Side-chain swaps in an antibody Fv against a DUF736 protein

The target, a DUF736 domain-containing protein: MVAARETKEDTNMATIGNFTVNGNGFVGTVKTLALGTVKAKIVPVERTSENSPDFRILAGANIEFGAVWKKKNKDTGREYHSVKLDDPSFPAAIYATLVEIEGEEGYSLIWSRPSRD

The starting Fv: VH: DVQLQESGPSLVKPSQTLSLTCSVTGDLKKPDKWSWIRKFPGNRLEYMGYVSKDGSTIYNPSLKSRISITRDTSKNQYYLDLNSVTTEDTATYYCANSSLDYWGQGTLVTVSA VL: DIVLTQSPATLSVTPGNSVSLSCRASQSIRFYFHWYQQKSHESPRLLIKYAFMRSSGIPSRFSGSGSGTDFTLSINSVETEDFGMYFCQQSDSEIKTFGGGTKLEIK

The site combined a hydrophobic patch on the target's strands (M13, A14, V99, I110), an acidic loop (E102, E104), and a polar edge (N73, T76, R78). VL made most of the starting contacts, with VH reaching the acidic loop. Antibody residues are labelled VH or VL and numbered sequentially along each chain; unlabelled residues belong to the target. All structures and outcomes here are model predictions, untested by experiment.

1. The first mutant combined VL Y32I and VL F52Y. In CDR-L1, VL Y32 had rested against R78 and V99; in CDR-L2, VL F52 had covered M13, A14 and I110. It ranked far worse than the start, and the model could not place it reliably. Isoleucine may have lacked the ring's reach, or the added hydroxyl may have suited the hydrophobic patch poorly.

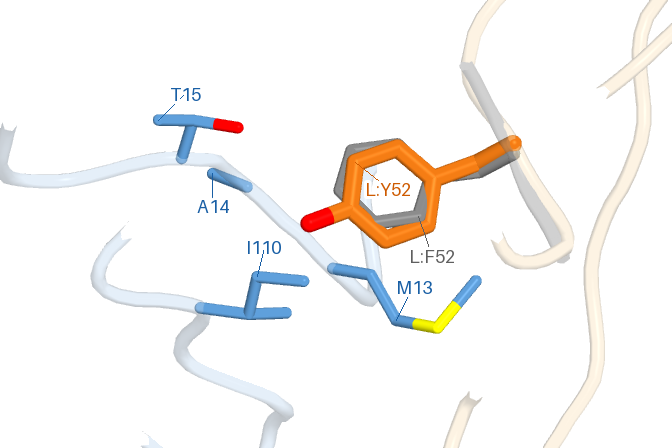
VL F52Y laid onto the earlier pose near M13, A14 and I110, with the old side chain gray, the new one orange and target residues blue. Throughout, dashed lines are the polar contacts of just the one model drawn; the discussion ignores those that don't recur across predictions.

2. Next came VH S98N, VL F31Y and VL Y50I. VH S98, in CDR-H3, had hydrogen-bonded to E102, and VL F31 had touched M13 and I110. VL Y50 had lain against V99 and I101 while hydrogen-bonding to the backbone of E100 and E102. The ranking fell sharply, leaving no trustworthy pose. One plausible cost was that isoleucine has no hydroxyl for those backbone bonds.

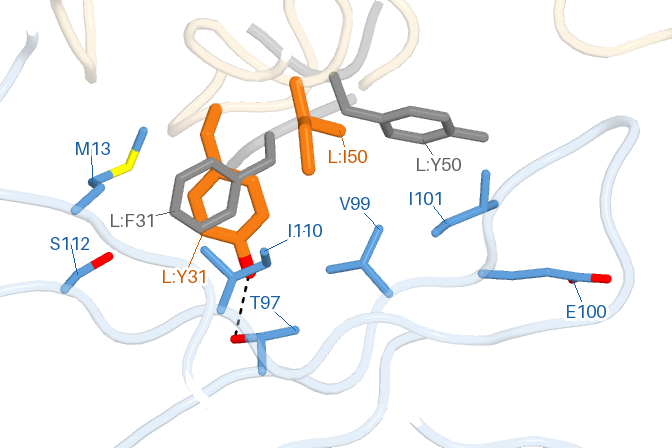
VL F31Y and VL Y50I among M13, V99, I101 and I110.

3. VL Y32Q replaced the ring against R78 and V99, and VL S93A replaced a CDR-L3 serine touching T76. This mutant ranked worse. The glutamine still met R78 but no longer V99, and the alanine only grazed T76. Thinner packing at either position could explain the decline.

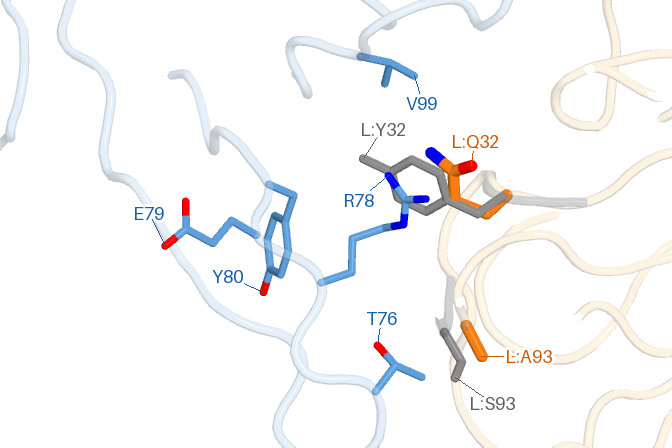
VL Y32Q and VL S93A beside T76, R78 and V99.

4. VH S99D altered a serine lying against E102, while VL Y32F and VL Y50M altered the tyrosines flanking V99. The result ranked far worse, with no dependable placement. Both tyrosine hydroxyls were gone, and aspartate probably brought an unwelcome negative charge to the acidic loop.

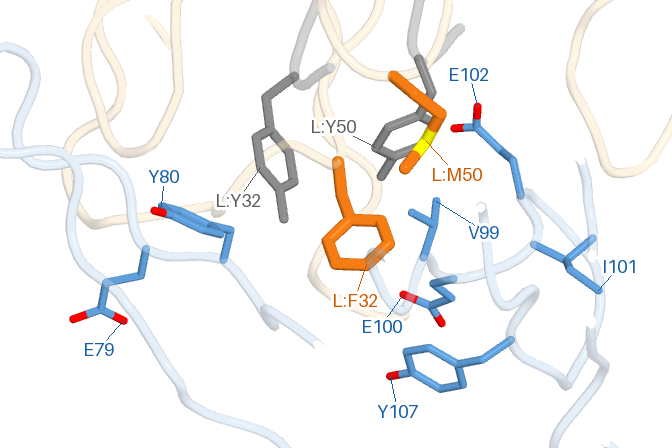
VL Y50M and VL Y32F around V99, I101 and E102.

5. VH S98T changed the serine bonded to E102, and VL F52Y again changed the ring over M13, A14 and I110. Again the mutant ranked far worse and its pose was uncertain. Sharing VL F52Y with mutant 1 cast suspicion on that hydroxyl, though threonine's extra methyl could also have interfered.

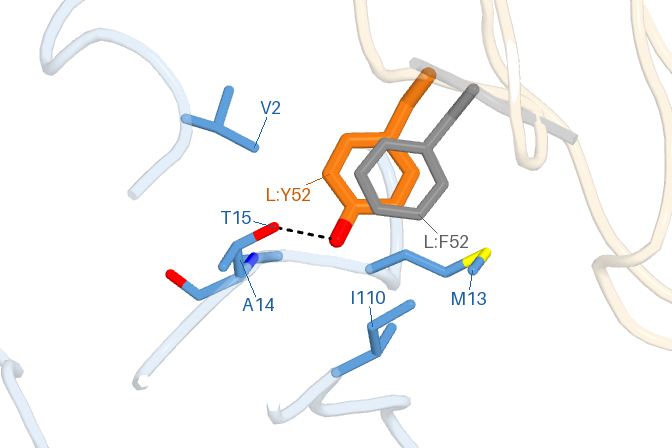
VL F52Y near M13, A14, T15 and I110.

6. Two CDR-L1 neighbours changed together: VL F31W at the contact with M13 and I110, and VL Y32L at the contact with R78 and V99. They ranked far worse, and no convincing complex emerged. Tryptophan may have been too bulky, and leucine a poor substitute for a flat ring against arginine.

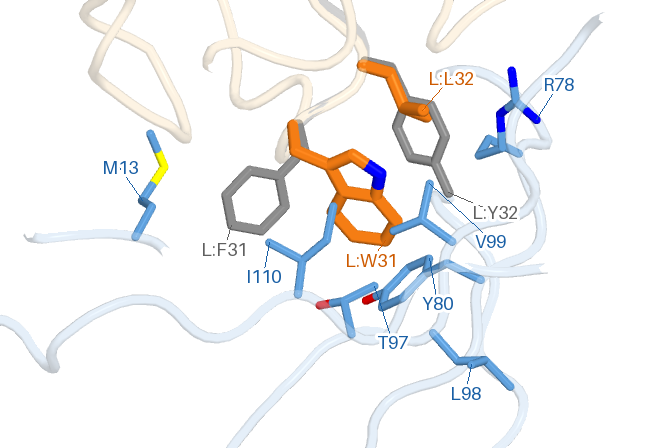
VL F31W and VL Y32L laid onto the earlier pose near M13, R78, V99 and I110.

7. This mutant carried VL F31N, VL K49R and VL D92K. VL F31 had sat on the hydrophobic patch, and framework residue VL K49 had formed a salt bridge with E104. VL D92 had touched T76, hydrogen-bonded to N73, and held R78 by a salt bridge and a backbone hydrogen bond. A steep drop in rank followed, without a reliable pose. Lysine likely repelled R78, while asparagine offered the patch little hydrophobic surface.

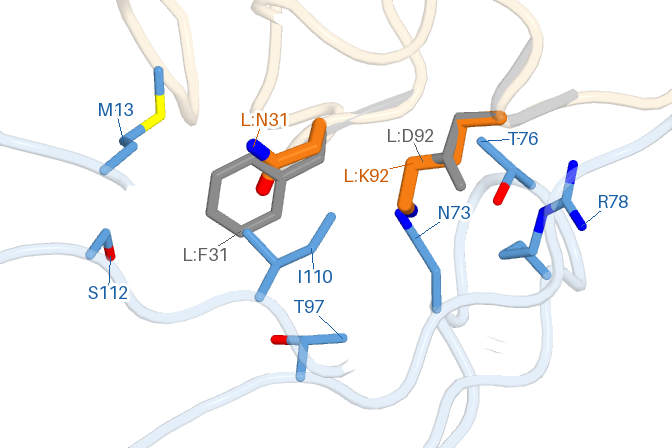
VL F31N and VL D92K laid onto the earlier pose near M13, I110, N73 and R78.

8. VL Y32H and VL Y50R replaced the tyrosines around V99, and VL S91N replaced a serine whose backbone bonded to R78. The trio ranked far worse and could not be positioned with confidence. Despite the acidic loop nearby, arginine may have been unable to reproduce tyrosine's combination of packing and backbone bonding.

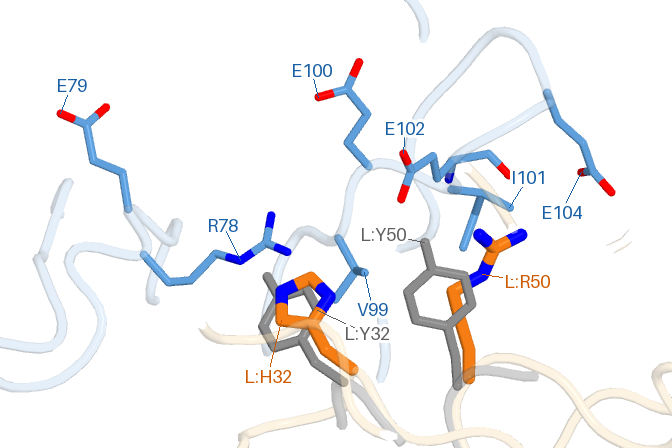
VL Y50R and VL Y32H laid onto the earlier pose near R78, V99, I101 and E102.

9. VL S28Y changed a CDR-L1 serine that only brushed N73, and VL D92E lengthened the acid engaging N73, T76 and R78. The pair ranked better and became the best design so far. Glutamate kept the aspartate's contacts and added a hydrogen bond to T76, while the tyrosine still only brushed N73. Elsewhere, VH S98 lost its bond to E102. The acid's longer reach seemed the likelier benefit, although neither swap was tested alone.

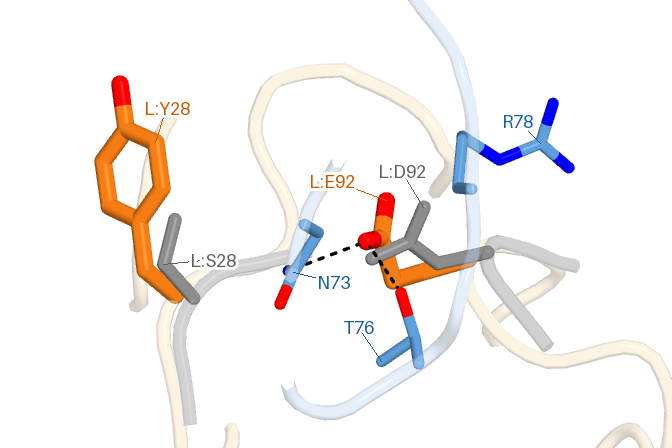
VL D92E and VL S28Y beside N73, T76 and R78.

10. On this new background, VL Y50W replaced the tyrosine against V99, I101 and the E102 backbone, and VL F52T replaced the ring over M13, A14 and I110. The mutant ranked far worse, its placement unresolved. Tryptophan lacks tyrosine's hydroxyl, and threonine probably left much of the patch uncovered.

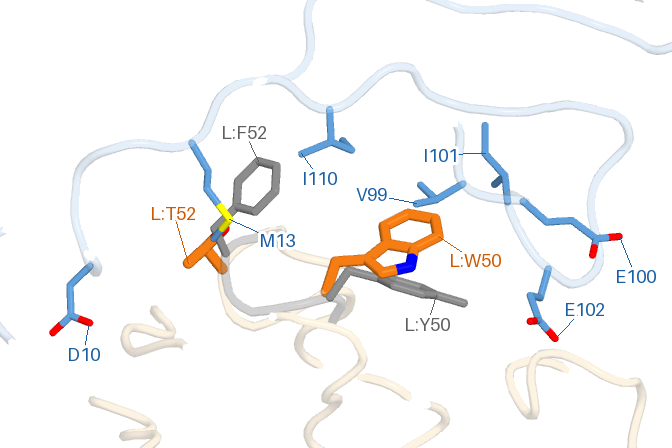
VL Y50W and VL F52T near M13, V99, I101 and I110.

11. VH S99Y enlarged the serine against E102, and VL F31P replaced a ring that by now touched M13, T97, V99 and I110. Together they ranked worse. The tyrosine reached E102 and G103, but proline retained only I110. VL R30 shifted its hydrogen bond from T97 to Y80, and VL E92 lost its salt bridge with R78. Reduced coverage of the patch plausibly outweighed the added loop contact.

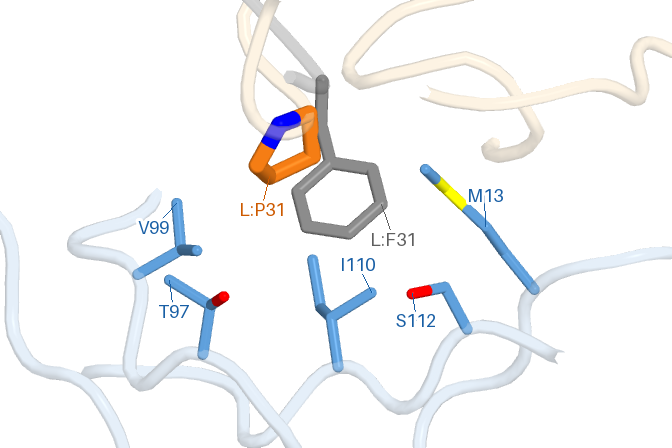
VL F31P near M13, T97, V99 and I110.

12. VL F31Y and VL F52W enlarged both phenylalanines that shared M13 and I110. This combination ranked far worse than the best design so far, and the model found no credible arrangement. The patch may have had little room for bigger rings or their polar atoms.

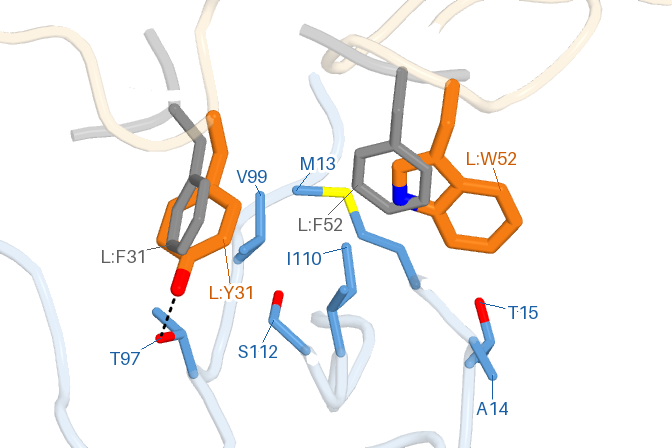
VL F31Y and VL F52W around M13, A14 and I110.

13. VH K30Y replaced a CDR-H1 lysine with no persistent target contact, and VL R30M replaced an arginine that lay against Y80 and hydrogen-bonded to T97. The ranking stayed about level, so neither swap was kept. The tyrosine touched E104, the methionine touched Y80 and T97, and VH S98 settled against E102. New packing may have offset the lost hydrogen bond.

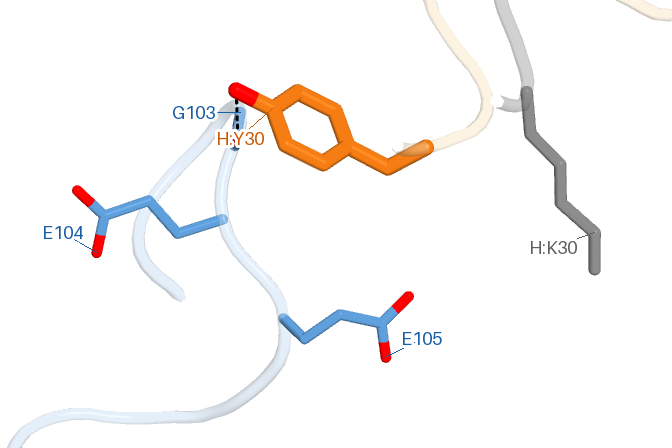
VH K30Y beside G103, E104 and E105, with the old binder laid onto the new pose.

14. VL Y50N replaced the tyrosine against V99 and I101, VL A51R replaced an alanine touching M13, and VL E92D shortened the acid at N73, T76 and R78. The mutant ranked far worse, with no believable pose. Since aspartate had been accommodated in the starting design, the lost ring or a bulky charge beside M13 seemed likelier causes.

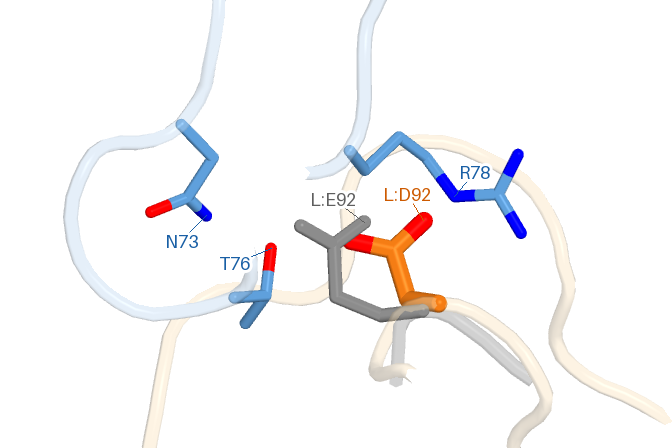
VL E92D laid onto the earlier pose near N73, T76 and R78.

15. VH S99G removed the side chain against E102, while VL Y32S and VL Y50D replaced the rings flanking V99. These swaps ranked far worse, and the complex was too uncertain to interpret. The smaller residues probably uncovered V99, with aspartate also facing an acidic loop.

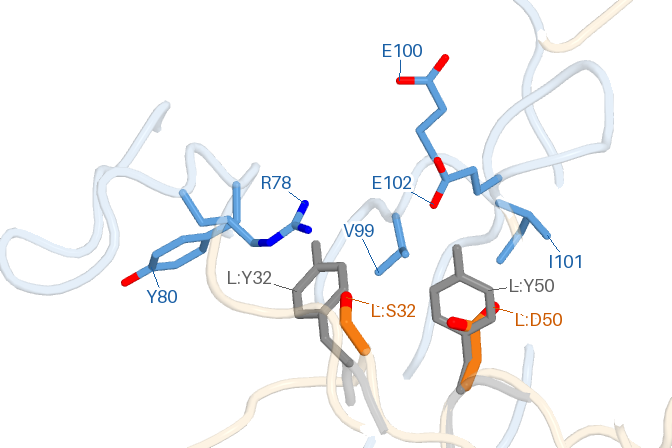
VL Y50D and VL Y32S laid onto the earlier pose near R78, V99 and E102.

16. VL Y32K, VL S91G and VL E92S changed three residues that all contacted R78, the first also touching V99 and the third N73 and T76. The outcome ranked far worse and gave no firm placement. Adding a positive charge while removing a negative one likely made the surface inhospitable to R78.

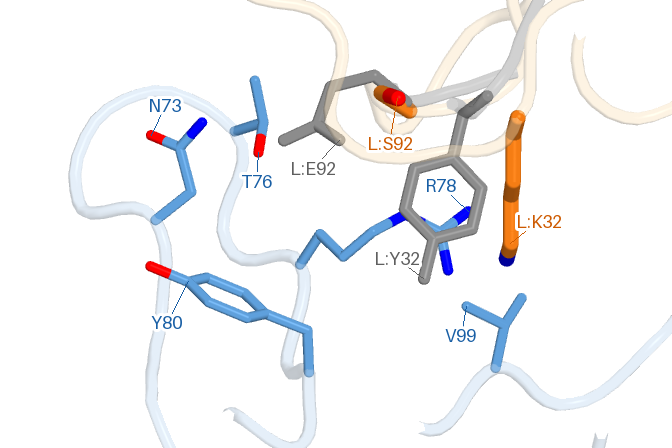
VL Y32K and VL E92S laid onto the earlier pose near N73, T76, R78 and V99.

17. VH I58F changed a CDR-H2 residue with no lasting target contact, VH S99G removed the side chain against E102, and VL F31L replaced the ring on M13, T97, V99 and I110. This mutant ranked better, and all three swaps were kept. Leucine retained M13, V99 and I110, glycine only skimmed E102 and G103, and the phenylalanine made no steady contact. VH K30 now reached E104, VH S98 bonded to the G103 backbone, and VL Y50 regained its bond to the E100 backbone, although VL E92 lost its salt bridge with R78. Smaller side chains may have let the Fv settle closer to the loop, but no swap could be credited individually.

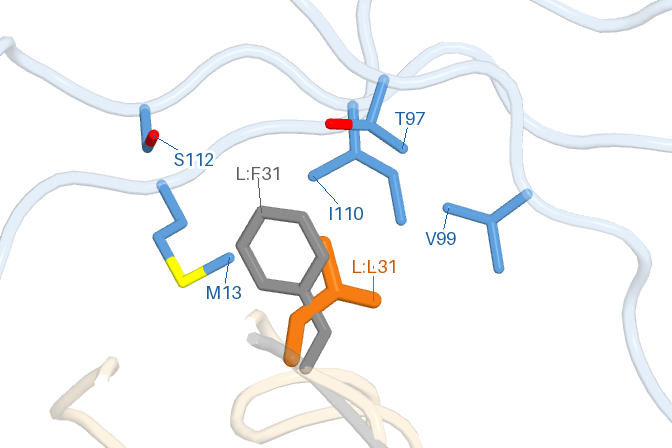
VL F31L among M13, T97, V99 and I110.

Mutant 17 was the best design overall, carrying VH I58F, VH S99G, VL S28Y, VL F31L and VL D92E. It ranked far better than the start, with a confidently predicted interface that included a salt bridge from VH K30 to E100.

The final sequence: VH: DVQLQESGPSLVKPSQTLSLTCSVTGDLKKPDKWSWIRKFPGNRLEYMGYVSKDGSTFYNPSLKSRISITRDTSKNQYYLDLNSVTTEDTATYYCANSGLDYWGQGTLVTVSA VL: DIVLTQSPATLSVTPGNSVSLSCRASQYIRLYFHWYQQKSHESPRLLIKYAFMRSSGIPSRFSGSGSGTDFTLSINSVETEDFGMYFCQQSESEIKTFGGGTKLEIK

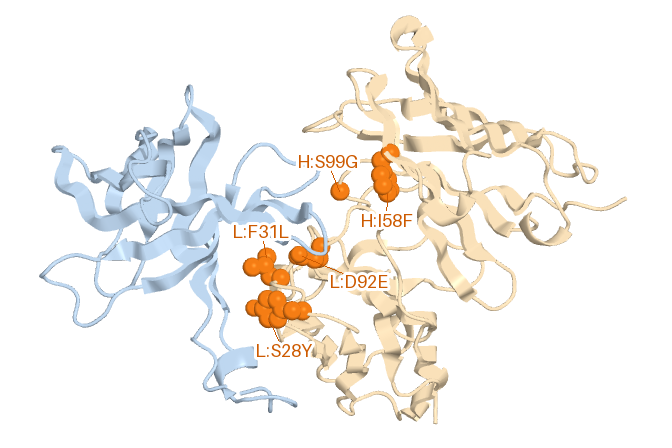
The whole final complex, with the target pale blue, the binder pale orange and side chains differing from the start as orange spheres.

For this target, the predictions favored nonpolar coverage of M13, A14, V99 and I110, with leucine at VL 31, phenylalanine at VL 52 and methionine at VL 53. They favored tyrosine at VL 32, against R78 and V99, and at VL 50, where it combined packing with hydrogen bonds to the loop backbone. Every mutant replacing VL Y32, VL Y50 or VL F52 ranked lower, though always in company with other swaps.

At the polar edge, the preferred design used glutamate at VL 92 to hydrogen-bond with N73 and T76, while the backbones of VL 91 and VL 92 held R78. The acidic loop was met by lysines at VH 30 and VL 49 and small residues at VH 98 and VH 99. The predictions argued against larger rings or polar groups on the hydrophobic patch, positive charges facing R78, and negative charges facing the acidic loop.